# A minibinder for an excinuclease ABC C subunit domain protein

The target was an excinuclease ABC C subunit domain protein from Mesorhizobium, or possibly one domain of it. Its site combined a strand running through Lys46 to Val51 with a neighbouring helical surface bearing Phe60, Tyr63 and Phe64.

Target sequence: MWYVYFLQLHNGDVYVGSTNDLRRRFESHQSGYVTSTRAYLPVALKTYIAVETETNARQFERYFKTGSGKAFASKRLWRTEPR

Starting binder, 73 residues: MSEKTKKFVEELKKELAKLGVEVYMKKGEYGERLLVIEGSKILVIVGFTSEIFFVDIAEAVVEIYLKWKKENQ

The binder paired its third strand with that target strand and laid its second helix alongside. All structures and binding outcomes here were computed, not measured. Each design was made from, and compared with, the best so far, called the incumbent.

## The paired strand, its loop and the helix

The affinity of the Ser50Asp + Ile52Glu + Val55Leu variant was predicted to come out ahead of the start, making it the incumbent. Loop residue Ser50 had lacked a stable partner, whereas Asp50 formed a salt bridge and a backbone hydrogen bond with target Lys46. In the helix, Glu52 gave up isoleucine's glancing contacts, and position 55 stayed off the interface. The binder shifted, bringing its Phe53 against target Phe6 and Lys46. Charge pairing plausibly helped, although no substitution was isolated.

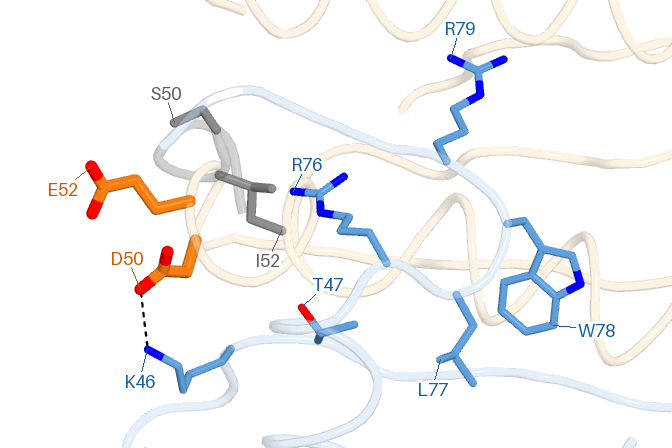
Ile52Glu and Ser50Asp near target Lys46, Thr47 and Trp78, with old side chains gray, new ones orange and target residues blue. Only one of the repeated predictions is pictured each time, with dashes for its possible hydrogen bonds; some don't hold up in repeat predictions, and the text doesn't count them.

The Glu29Met + Phe48Leu + Ala60Leu change badly hurt predicted binding. Binder Glu29 had formed a salt bridge with target Arg23, Phe48 had grazed the target strand, and Ala60 had rested against target Phe72 and Trp78. No reliable complex emerged, so lost charge pairing and crowding were only possible explanations.

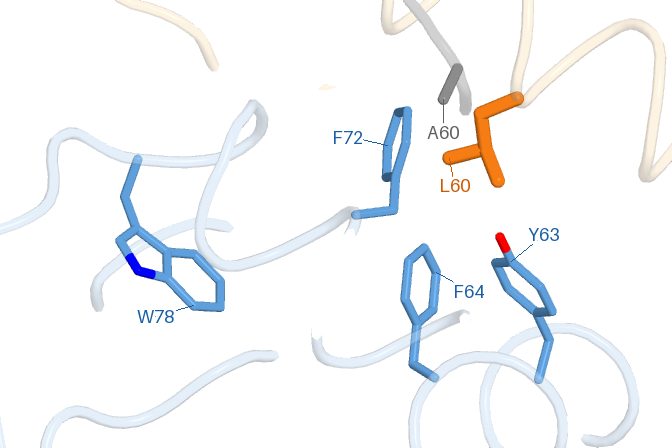
Ala60Leu beside target Tyr63, Phe64, Phe72 and Trp78.

The Thr49Gln substitution greatly enhanced predicted affinity and was carried into the new incumbent. In the loop, Thr49 had hydrogen-bonded to the backbone of target Leu45 and Lys46, while Gln49 merely brushed Lys46. The binder moved: its Tyr30 left target Leu22, Phe26 and Leu45, its Glu32 hydrogen-bonded to target Tyr48, and its Leu43 backbone bonded to target Glu52. Releasing the loop may have allowed a better overall fit.

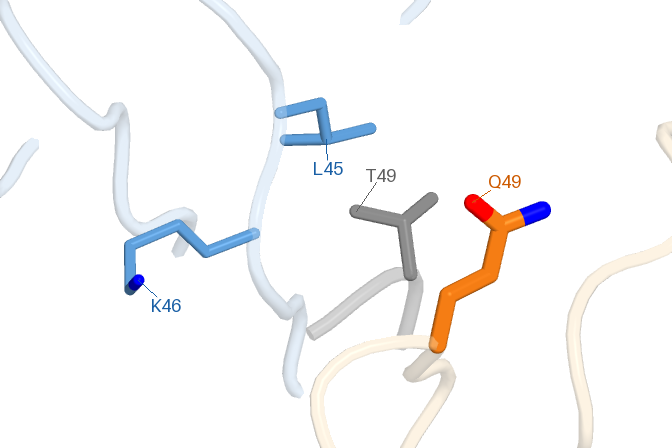
Thr49Gln beside target Leu45 and Lys46.

Leu34Ile + Ile45Trp + Phe53Leu appeared highly detrimental to modelled binding, leaving the binder's placement uncertain. Leu34 had skimmed target Tyr48, and Ile45 had paired backbones with target Ala50. Helix residue Phe53 had nestled among target Phe6, Val14, Lys46, Thr47 and Trp78, a pocket that leucine might fill less well.

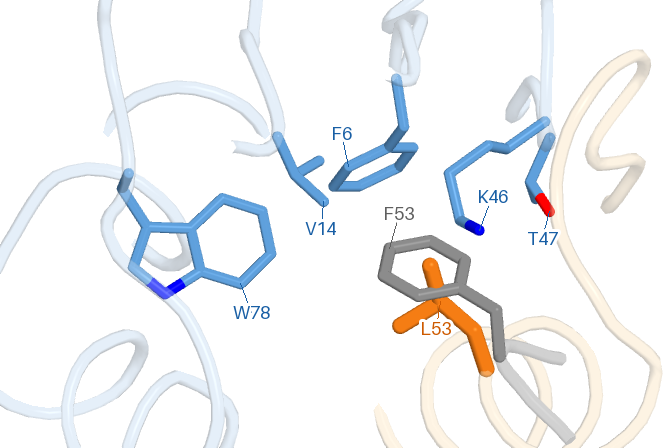
Phe53Leu, laid onto the incumbent's pose, among target Phe6, Val14 and Trp78.

With Ile45Phe + Asp56Lys + Val61Leu, the binder was predicted to underperform the incumbent severely, with no dependable pose. Besides altering the paired strand, this design changed helix residues Asp56, which had grazed target Phe72, and Val61, which had met target Ile49 and Phe60. Losing a strand-favouring isoleucine or overfilling the helix contact could have been responsible.

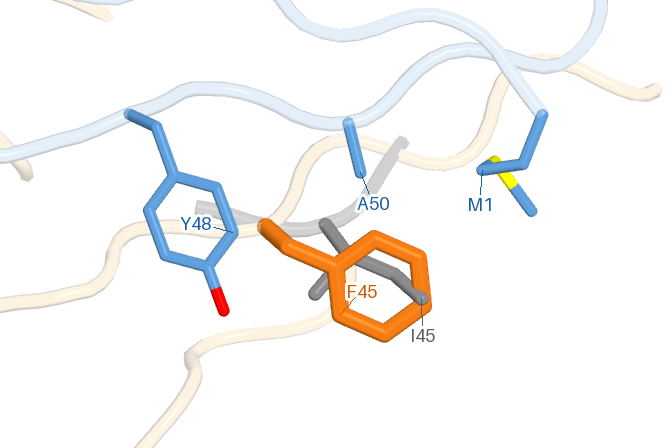
Ile45Phe near target Met1, Tyr48 and Ala50.

## The sheet and the helix face

Seemingly, the Gly31Asn variant's computed affinity was far lower than the incumbent's. Neither residue, in the binder's second strand, held a target contact. Binder Val44 gained packing against target Val51, but Leu43 lost its bond to target Glu52. The effect was presumably indirect, perhaps reflecting a backbone shape that suits glycine.

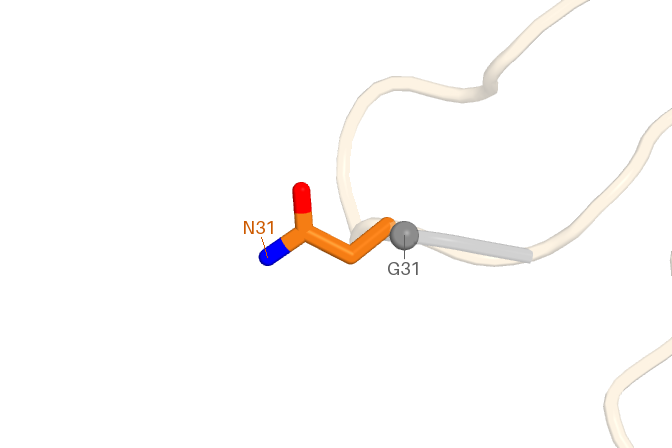
Gly31Asn, with no target residue near enough to draw.

The predicted affinity of Ile45Trp + Gly47Val + Trp68Phe came out far behind, and the complex was poorly defined. Ile45 and Gly47 had paired with the backbone of target Ala50 and Tyr48. Trp68, late in the helix, had covered target Val51, Asn56, Gln59 and Phe60 and hydrogen-bonded to Gln59. Phenylalanine lacks tryptophan's ring donor, though the strand substitutions may have mattered as much.

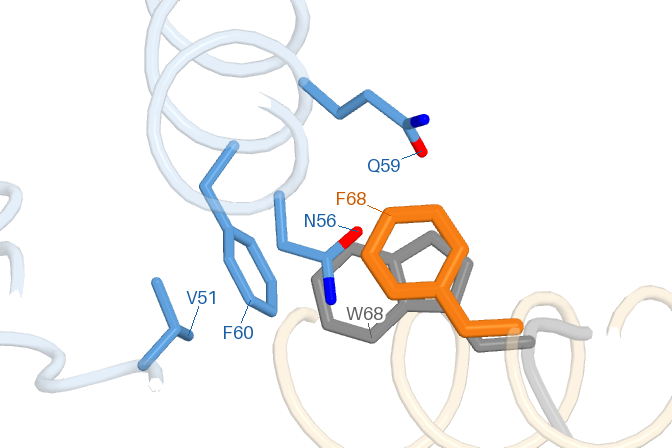
Trp68Phe, laid onto the incumbent's pose, beside target Val51, Asn56, Gln59 and Phe60.

The Glu32Lys change alone sharply hurt predicted binding, and no trustworthy pose remained. Second-strand Glu32 had lain against target Tyr48 and hydrogen-bonded to it. A carboxylate can accept a bond from a tyrosine hydroxyl and a charged lysine cannot, which probably contributed.

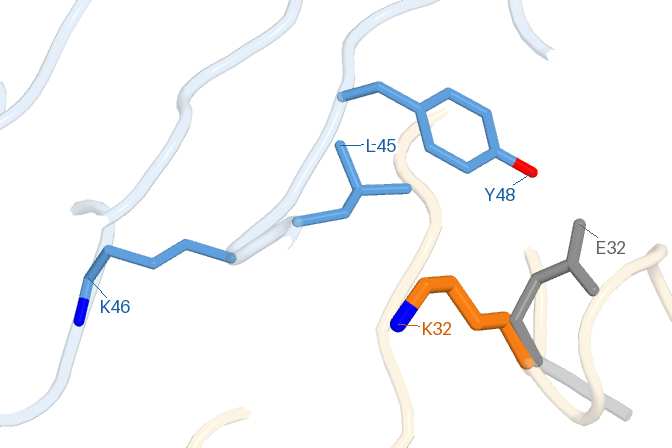
Glu32Lys near target Leu45, Lys46 and Tyr48.

The Leu34Asn + Phe53Asp + Ile57Leu substitutions greatly reduced expected affinity. Asn34 gained a hydrogen bond to target Tyr48, and Leu57 added target Ile49 and Phe72 to isoleucine's partners, Phe6 and Phe64. Asp53, however, abandoned target Phe6, Val14 and Trp78, and bridged to Lys46 while binder Asp50 lost that bridge. The new polar contacts apparently did not repay the lost aromatic packing.

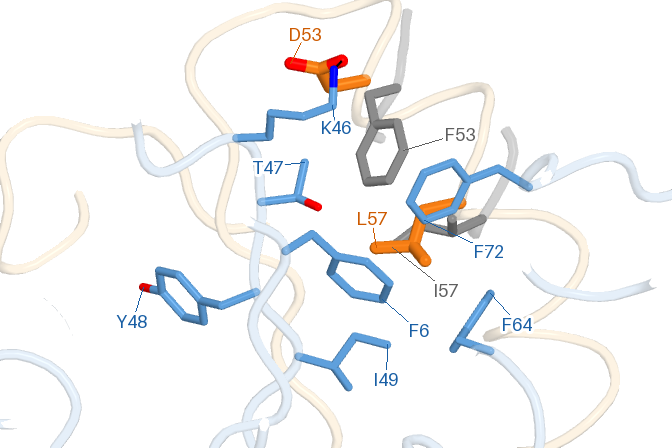
Ile57Leu and Phe53Asp near target Phe6, Lys46, Ile49 and Phe64.

Gly47Tyr + Asp56Gln + Ile64Asp appeared very detrimental to predicted binding, with no credible placement. Gly47 had belonged to the strand pairing, Asp56 was peripheral, and Ile64 had leaned on target Phe60 and Tyr63. Burying a charge against those rings would likely be costly, as might added bulk in the strand.

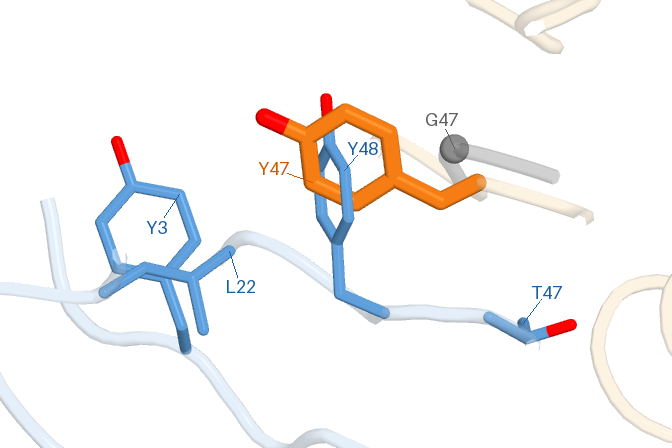
Gly47Tyr, laid onto the incumbent's pose, near target Tyr3, Leu22, Thr47 and Tyr48.

With Ile42Arg + Phe53Met + Ile57Met, modelled binding fell far short of the incumbent's. Loop position 42 still only skimmed target Glu52. Met57 added target Thr47 and Ile49 to its position's contacts, but Met53 lost target Phe6 and Val14. A flexible hydrophobic chain may have been a poor replacement for a flat ring.

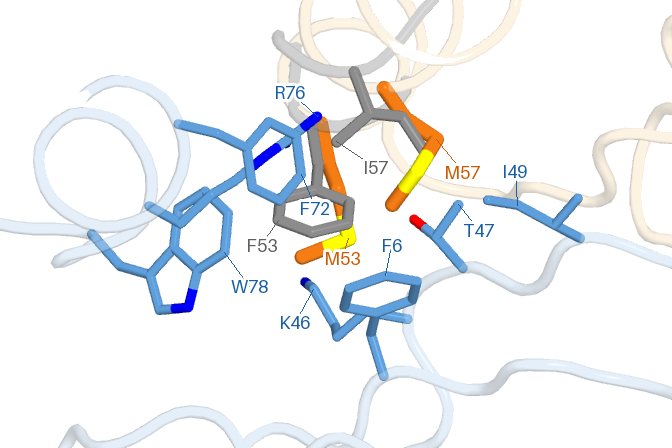
Phe53Met and Ile57Met near target Phe6, Thr47, Ile49 and Trp78.

The computed affinity of Gly47Trp + Gln49Arg + Phe53Leu seemed much lower than the incumbent's. Trp47 kept the backbone bond and added packing along the target strand, while Arg49 remained marginal. Leu53 reached only target Lys46 and Leu77, and binder Glu32 and Leu43 lost their hydrogen bonds. Both the vacated pocket and the disturbed sheet could have counted.

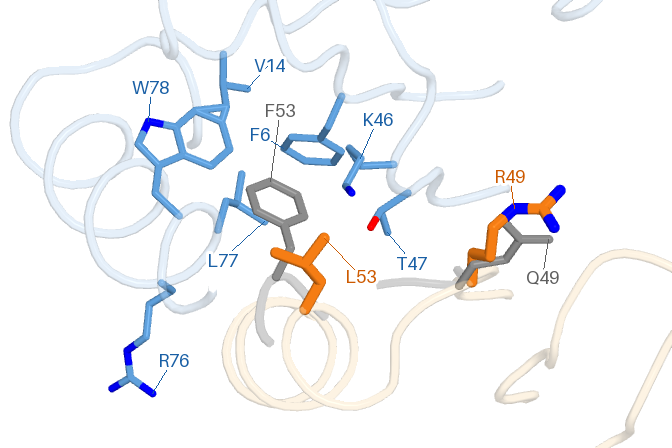
Phe53Leu and Gln49Arg near target Phe6, Lys46, Leu77 and Trp78.

## Around target Lys46 and the aromatic surface

The predicted affinity of Glu32Lys + Gln49Phe + Asp50Glu came out far behind, without a reliable complex. Glu32 had bonded to target Tyr48, while Gln49 had brushed target Lys46 and Asp50 had paired with its charge. Glu32Lys had been damaging alone, so little could be inferred about the loop substitutions.

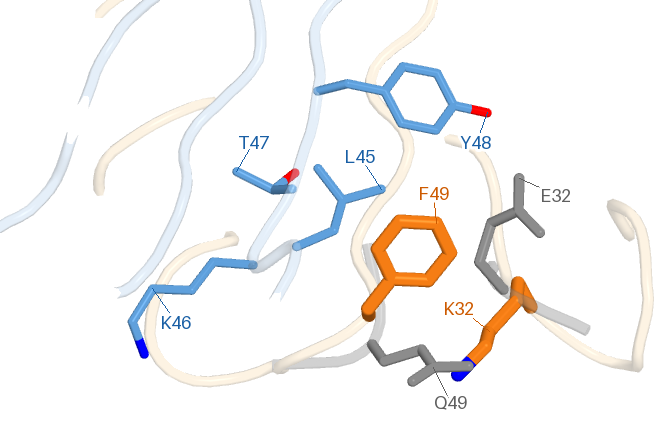
Gln49Phe and Glu32Lys beside target Leu45 through Tyr48.

The Phe48Val change hurt modelled binding severely and left the pose unresolved. Third-strand Phe48 had made only glancing contact with target Lys46 and Thr47, which did not explain the loss. Its ring may have supported the binder's own fold.

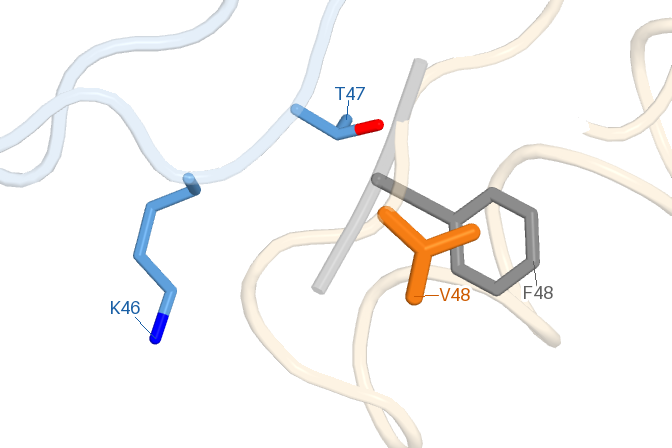
Phe48Val beside target Lys46 and Thr47.

The Asp56Pro substitution strongly reduced predicted affinity. A faint contact with target Phe72 vanished, binder Glu32 and Leu43 lost their hydrogen bonds, and binder Tyr30 returned to target Leu22 and Leu45. Proline lacks the backbone hydrogen used in helices, so distortion may have spread across the interface.

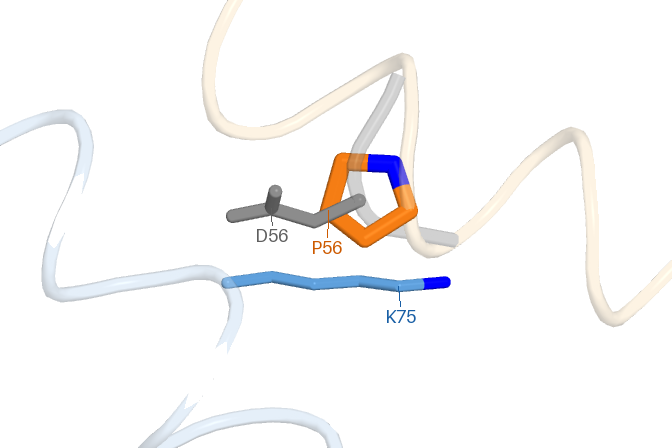
Asp56Pro near target Lys75.

Gly28Ala + Ile57Ala + Ala58Val appeared highly detrimental to computed binding, yielding no convincing arrangement. Binder positions 28 and 58 had lacked lasting target contacts, whereas Ile57 had touched target Phe6 and Phe64. Alanine could have left a cavity there, though the other substitutions might have strained the fold.

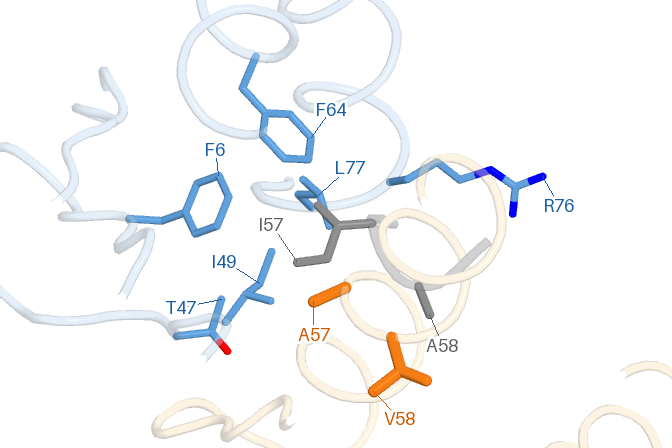
Ile57Ala and Ala58Val near target Phe6, Ile49 and Phe64.

With Phe48Tyr, the binder was predicted to underperform the incumbent by a wide margin. Where phenylalanine had hardly engaged, the new tyrosine packed against target Leu45 and Tyr48 and made a backbone bond with target Lys46. Binder Leu43 lost its bond to target Glu52, suggesting that accommodating the hydroxyl disturbed the strand's other end.

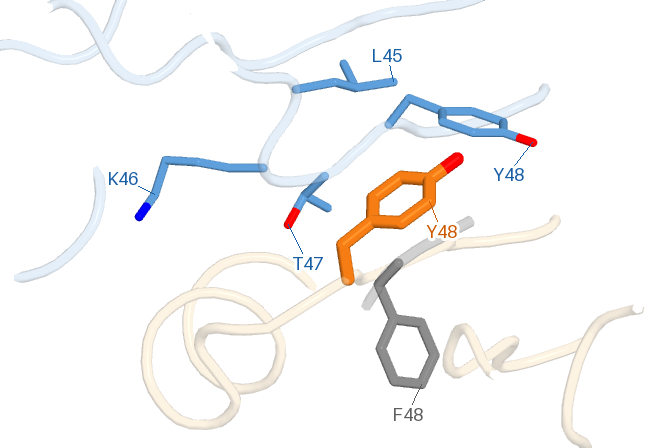
Binder Phe48Tyr beside target Leu45 through Tyr48.

Seemingly, the Ala60Met variant's predicted affinity was far lower. Methionine kept alanine's contacts with target Tyr63 and Phe64 and also reached Phe72. Yet binder Phe53 lost target Val14, Trp68 lost target Val51, and Leu43 lost its bond to target Glu52. The longer side chain may have wedged the helix out of place.

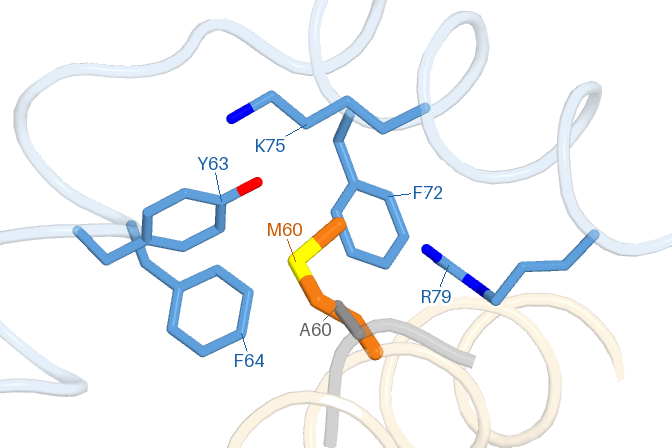
Ala60Met among target Tyr63, Phe64 and Phe72.

## The whole interface

The best design carried Thr49Gln + Ser50Asp + Ile52Glu + Val55Leu and was predicted to bind far better than the start.

Final sequence: MSEKTKKFVEELKKELAKLGVEVYMKKGEYGERLLVIEGSKILVIVGFQDEEFFLDIAEAVVEIYLKWKKENQ

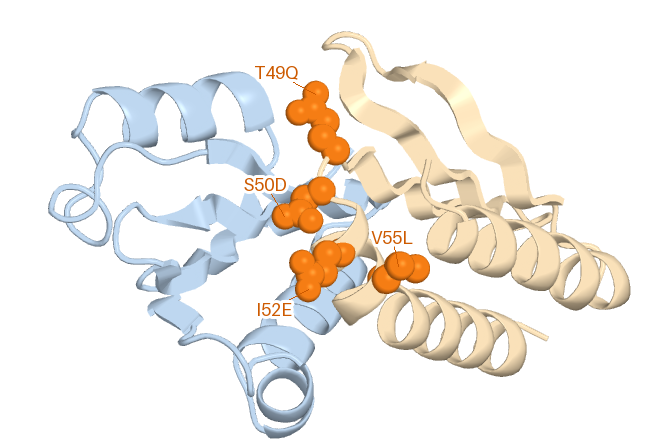
The final complex, with the target pale blue, the binder pale orange and side chains that differ from the start as orange spheres.

The predictions favoured a binder strand whose backbone at positions 43, 45 and 47 bonded to target Glu52, Ala50 and Tyr48. Around it, they favoured acidic Glu32 facing target Tyr48, Asp50 facing target Lys46, glutamine over threonine at 49, glycine at 31 and phenylalanine at 48. The preferred helix offered aromatic Phe53 and Trp68 at either end of its contact face, with aliphatic Ile57, Val61 and Ile64 and a small Ala60 between them, although much of that evidence came from combined substitutions.

The predictions argued against lysine at binder position 32, proline at 56 and bulk at 60, and less directly against larger residues at 45 and 47 or charges on the hydrophobic helix face. Extra local contacts repeatedly brought no predicted benefit when the incumbent's contacts elsewhere were lost.